# Interface mutations in a helical minibinder against a UPF0033 domain protein

The starting design is a 79-residue minibinder that lays its first two helices against the target, a UPF0033 domain-containing protein from Gammaproteobacteria. All structures and binding effects described here are computed predictions, not laboratory measurements.

Target sequence: MMWFFGKKPARQSVTVKCEGRVVDIHELGSIHIQVSIDCRGAVCPRPQMLTMKALDQMQEGEVVELLVDNPGSAEAIPAMTLTLGSFHLATIRETDYWSIYLRKGATDSTGQT

Starting binder sequence: DDDEEELERFLEHMFEAFVRVARIYIKNGLDVKKFFPSFKKFFESLIREASNNPKLRRLAKKFWKLMEEFLERELKKLN

On binder helix 1, E6 and L7 meet target M49 and P45, respectively, while F10, H13, M14 and V21 cover a largely nonpolar surface that includes target M52, M80, T83 and L84. On helix 2, F35, F39, K41, F42 and S45 follow the target helix from T83 back to A76. Binder R48 forms a salt bridge with target E75, and binder E49 reaches target C44 and G72. Each round mutates the parent, the best design so far, and is compared with it.

## Helix 2 and the central phenylalanines

Round 1 combines K41→F and E49→K, and predicted affinity is much lower. In the parent, K41 rests on target A79, and E49 hydrogen-bonds to the backbone of target G72. The charge reversal may break that bond, but the variant cannot be placed reliably, so neither mutation can be singled out.

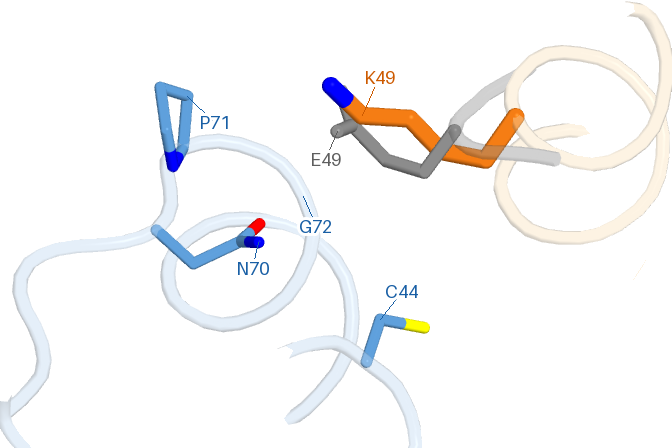
Binder E49→K near target C44, N70, P71 and G72, with the old side chain gray, the new one orange and target residues blue. The close-ups each come from a single predicted structure, whose polar contacts are dashed; the text follows the consensus of the predictions, so the two can differ.

In round 2, L7→I with F42→I is predicted to diminish binding. Binder I7 keeps target P45 and adds M49, whereas I42 holds target A79 and M80 but loses A76. Other contacts rearrange, including a new salt bridge from binder D3 to target R46. Isoleucine may cover this nonpolar patch less fully than a phenyl ring.

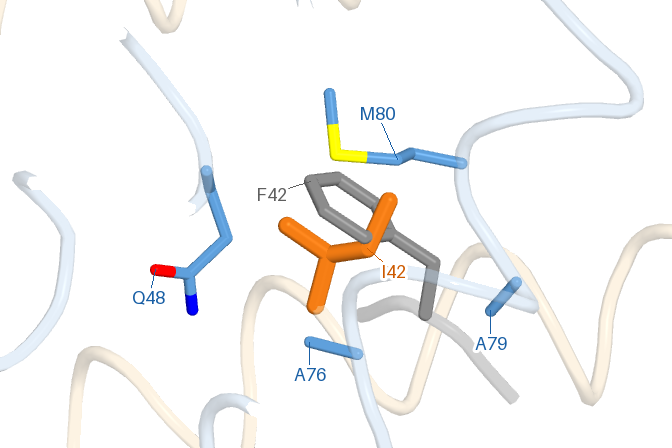
Binder F42→I beside target Q48, A76, A79 and M80.

Round 3 introduces L7→E and F10→Y, which lower predicted affinity. No dependable pose emerges. The parent's L7 touches target P45, and its F10 sits among target P45, Q48, M49, M52 and M80, so the cost may come from shielding a new charge or hydroxyl from water.

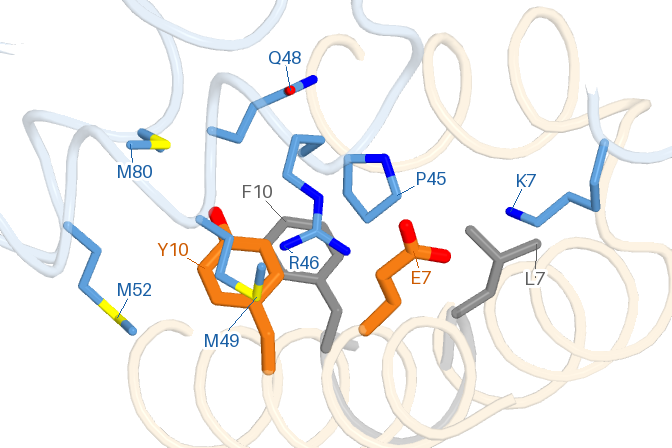
Binder F10→Y and L7→E among target P45, R46, Q48, M49, M52 and M80.

## The flanks of the nonpolar surface

Round 4 pairs A17→K with S38→Q and is predicted to boost binding. Both original side chains only graze the target. Binder K17 lies along target M52 and L84 and forms a salt bridge with D56, using both its hydrocarbon stem and its charged tip. Binder Q38 meets target A79 and L82 and hydrogen-bonds to T81 and to the backbone at T81 and L82. Either may contribute, and both are carried forward.

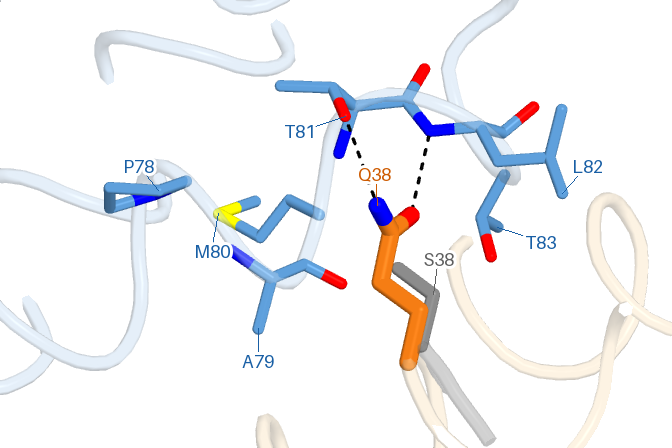
Binder S38→Q alongside target residues P78 to T83.

With I24→L and L46→Y in round 5, predicted affinity falls sharply. The parent's I24 has no lasting target contact, and its L46 brushes target C44, P45 and Q48. Tyrosine might crowd that spot, although the variant's pose is too uncertain to tell.

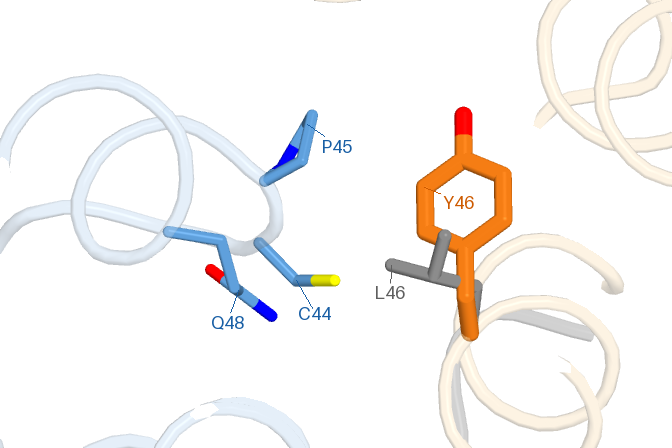
Binder L46→Y near target C44, P45 and Q48, with the variant laid onto the earlier design's pose.

Round 6 tests L7→F and F39→H, a pair predicted to diminish binding greatly. Binder F7 still meets target P45, and H39 adds a hydrogen bond to the existing contact with target T83. Meanwhile, binder Q38 loses its contact with target A79 and its hydrogen bonds to the T81 side chain and L82 backbone. Those losses may matter, but their source is unresolved.

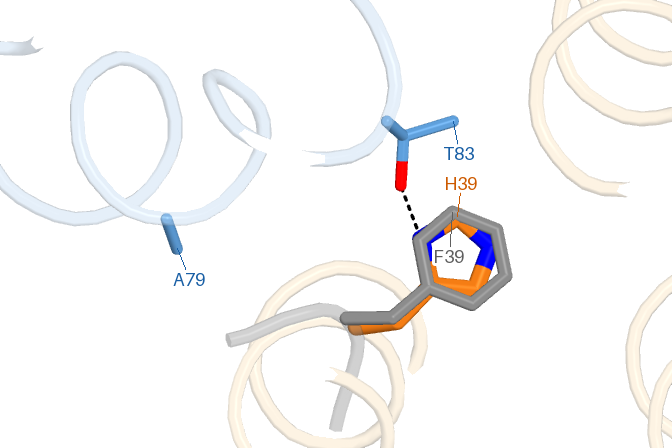
Binder F39→H next to target A79 and T83.

Round 7, E6→D with R20→Y, gives much lower predicted affinity. In this parent, E6 forms a salt bridge with target R46 and leans on M49; the shorter D6 loses the bridge and scarcely reaches M49. Binder Y20 finds target T107, where R20 has no regular partner. Lost reach at position 6 is plausible as a cause, though the tyrosine may carry its own cost.

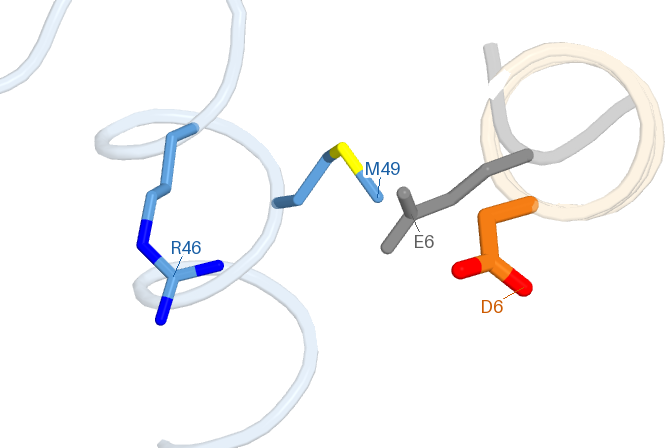
Binder E6→D beside target R46 and M49.

In round 8, K17→A and I24→L are predicted to diminish binding. Alanine gives up the salt bridge to target D56 and the close contact with M52 and L84, while binder position 24 stays off the target. This pattern suggests that the lysine contributes to the gain in round 4.

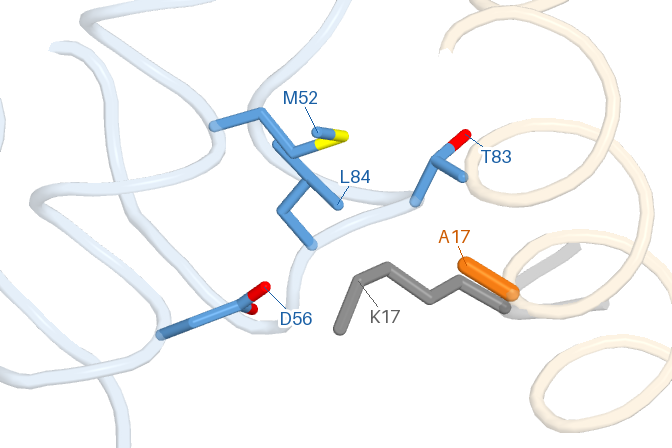
Binder K17→A near target M52, D56, T83 and L84.

Round 9 makes F39→L and L56→F, leaving predicted affinity about the same. Binder position 39 lets go of target T83, and position 56, on helix 3, lets go of target P45. Binder M14 also loses target M52 and L84. The contacts do not explain why these losses are tolerated.

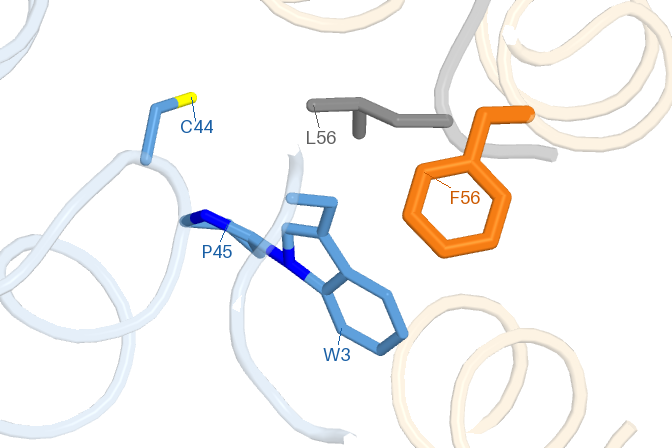
Binder L56→F near target W3, C44 and P45.

## The ends of the binding face

Round 10 brings S45→L and E49→D, and predicted affinity is higher. The parent's S45 hydrogen-bonds to target E75 and touches A76; leucine trades that bond for packing against both residues. Binder D49 keeps the glutamate's contact with target C44. Better nonpolar coverage of the target helix is a likely explanation, though the mutations are not separated. Both enter the parent.

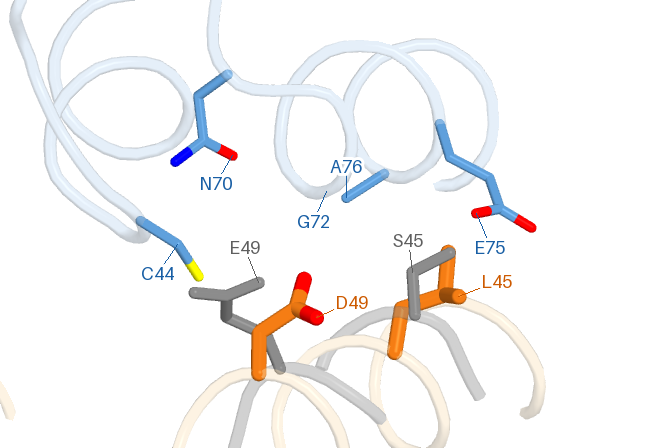
Binder S45→L and E49→D beside target C44, N70, G72, E75 and A76.

For E6→A with F35→L in round 11, predicted binding is essentially unchanged. Binder A6 loses the salt bridge to target R46 and most of the M49 contact, and L35 retains target L82 but not T83. The bridge thus appears dispensable here, which cautions against attributing round 7 to its loss alone. The parent is retained.

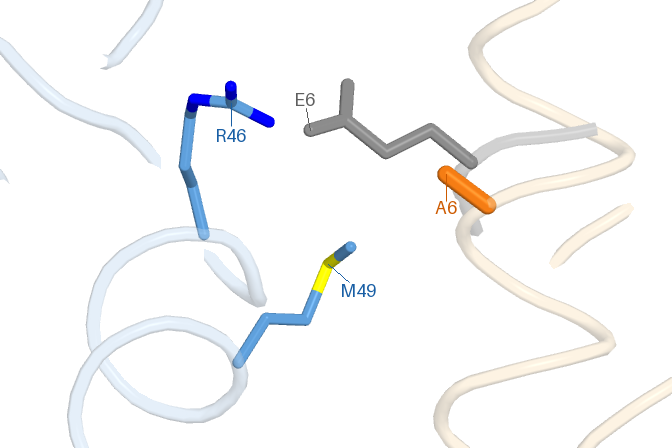
Binder E6→A next to target R46 and M49.

Round 12 combines F35→S and L56→I and yields lower predicted affinity. Binder S35 no longer reaches target L82 or T83, and both I56 and L7 lose target P45. Binder Q38 also loses target A79 and a hydrogen bond to the P78 backbone. New contacts from binder F39 to target L82 and from binder F42 to target Q48 apparently do not compensate.

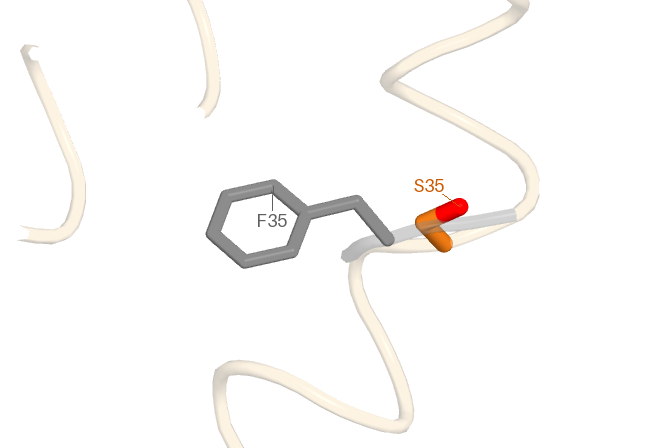
Binder F35→S, with the old binder laid onto the new pose and no target residue close enough to be drawn.

N28→V and L45→A, in round 13, are predicted to diminish binding. Binder position 28 has no consistent target contact in either form. Binder A45 touches target G72 and A76 but leaves E75, and Q38 loses hydrogen bonds to the target backbone at P78 and T81. Together with round 10, this suggests that position 45 benefits from leucine's bulk.

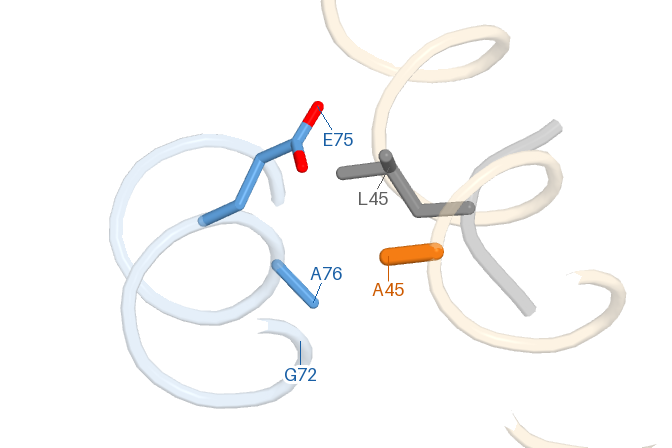
Binder L45→A beside target G72, E75 and A76.

## The surface around target M80 and T83

Round 14 introduces K41→I and F42→E, and predicted affinity is far lower. The variant has no trustworthy placement. In the parent, both residues touch target A79, and F42 also covers target M80. A carboxylate would find no compensating partner in these nonpolar side chains, making F42→E a likely contributor.

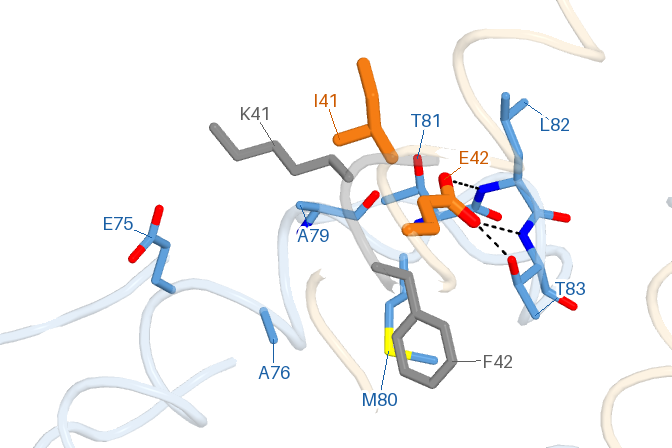
Binder F42→E and K41→I along target E75, A76 and A79 to T83.

In round 15, M14→Y with K17→D is predicted to diminish binding severely. The binder adopts a different pose: Y14 meets target M49 instead of M52, M80, T83 and L84, and D17 pairs with target K53 in place of the lysine's bridge to D56. A bulky ring in the center, repulsion from target D56, or both could drive the shift.

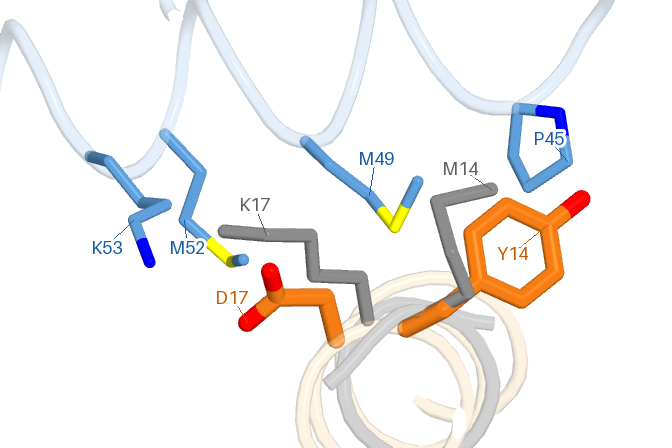
Binder K17→D and M14→Y near target P45, M49, M52 and K53, with the old binder laid onto the new pose.

Round 16 pairs V19→A with F39→H and is predicted to boost binding. Binder position 19 remains off the target, while H39 keeps the contact with target T83, hydrogen-bonds to it and adds L82. Histidine plausibly suits threonine by offering a flat ring and a polar partner for the hydroxyl. Binder F42 gains target Q48, although V21 loses target T83 and Q38 loses target P78 and A79. Both mutations are kept. The contrast with round 6 suggests that the accompanying mutation or the parent matters.

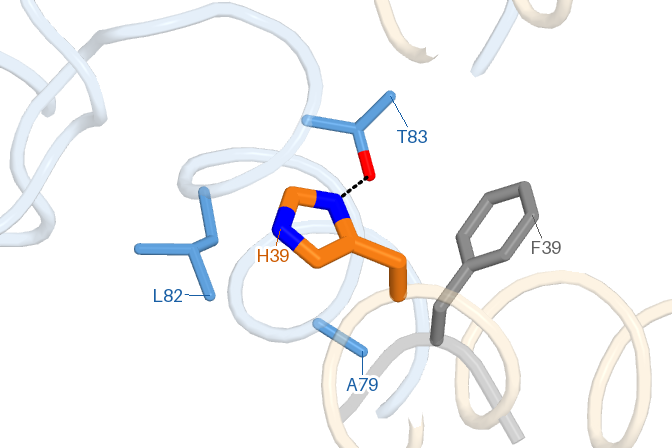
Binder F39→H among target A79, L82 and T83.

## The rim near target P45 and E75

With L7→F and K55→V in round 17, predicted affinity is lower. Binder F7 stays on target P45 and position 55 remains without a partner, but binder L56 loses its own hold on P45. Both variants carrying F7 fall below their parents, suggesting that the ring fits poorly beside this loop.

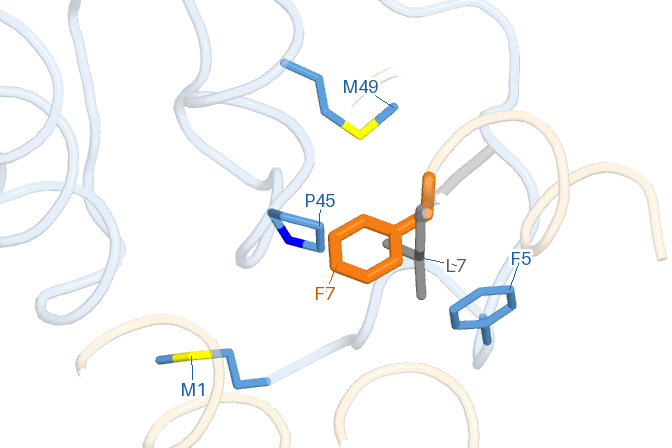
Binder L7→F near target M1, F5, P45 and M49.

Round 18 tests K41→R and A50→L, which are predicted to diminish binding. Binder R41 turns glancing contacts into a salt bridge with target E75 and packing against A79, and Q38 regains hydrogen bonds. Binder L50 edges toward target P45, while L56 loses that proline and H39 loses target L82. These losses may outweigh the new polar contacts.

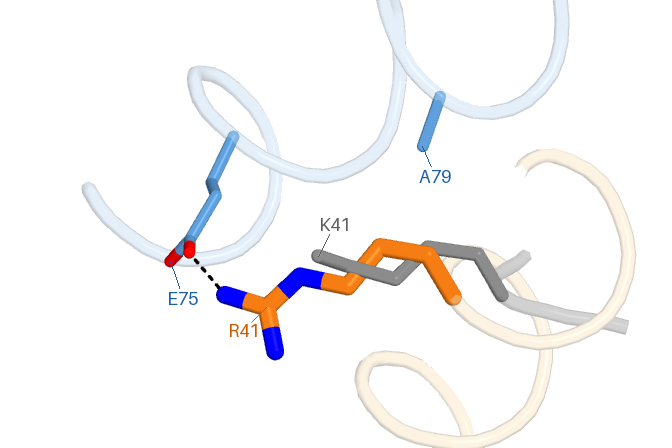
Binder K41→R beside target E75 and A79.

Round 19 combines E6→A and L56→M, and predicted affinity drops steeply. Binder A6 only skims target M49, and both M56 and L7 lose target P45. Because E6→A is tolerated in round 11, uncovering the proline is a plausible cause, though the parents differ and neither mutation is tested alone.

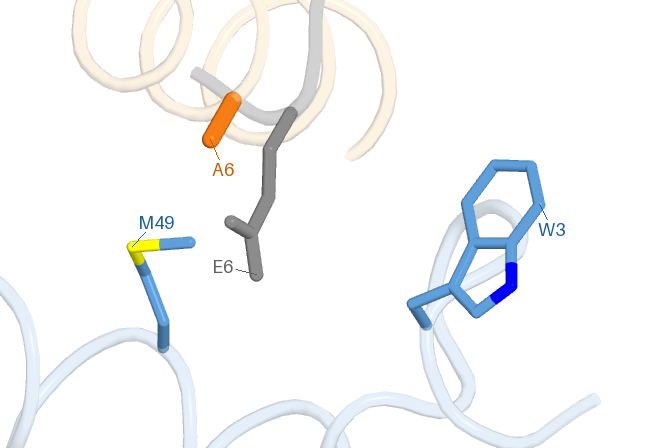
Binder E6→A near target W3 and M49.

## The assembled interface

The best design is the product of round 16, with much higher predicted affinity than the start and a confidently modelled interface. It carries A17→K, V19→A, S38→Q, F39→H, S45→L and E49→D. In its final model, binder V21, I24 and Y25 also meet T110 in the target's tail, and binder F35 lies against target Q112.

Final binder sequence: DDDEEELERFLEHMFEKFARVARIYIKNGLDVKKFFPQHKKFFELLIRDASNNPKLRRLAKKFWKLMEEFLERELKKLN

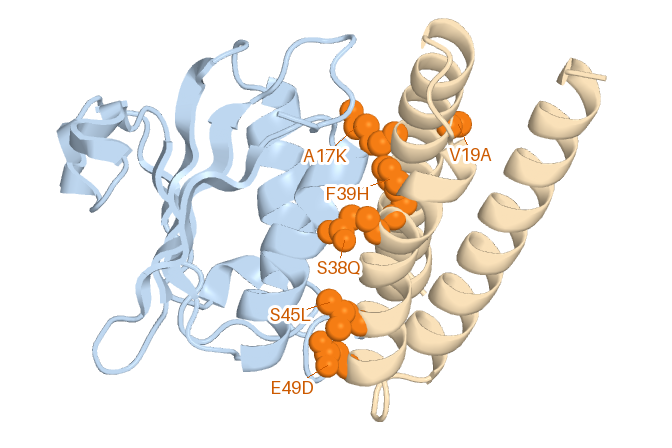
The whole final complex, with the target pale blue, the binder pale orange and side chains that differ from the start as orange spheres.

The predictions favor a nonpolar center, with binder F10, M14 and F42 covering the surface around target M49, M52, A76 and M80. Around it, they favor side chains that reach a matching partner: lysine at binder position 17 for target D56, glutamine at 38 for target L82, histidine at 39 for target T83, and leucine at 45 for target E75 and A76. Binder R48 retains its bridge to target E75, D49 sits by target C44, and leucines at 7 and 56 cover target P45.

Because mutations come in pairs, these preferences are inferences. The predictions argue against charges or hydroxyl groups in the center, alanine or an acid at binder position 17, small residues at 35 and 45, aromatic rings at 7 and 46, and changes that pull both positions 7 and 56 off target P45. An added salt bridge or hydrogen bond is not enough by itself; it appears most useful when the surrounding packing is largely preserved.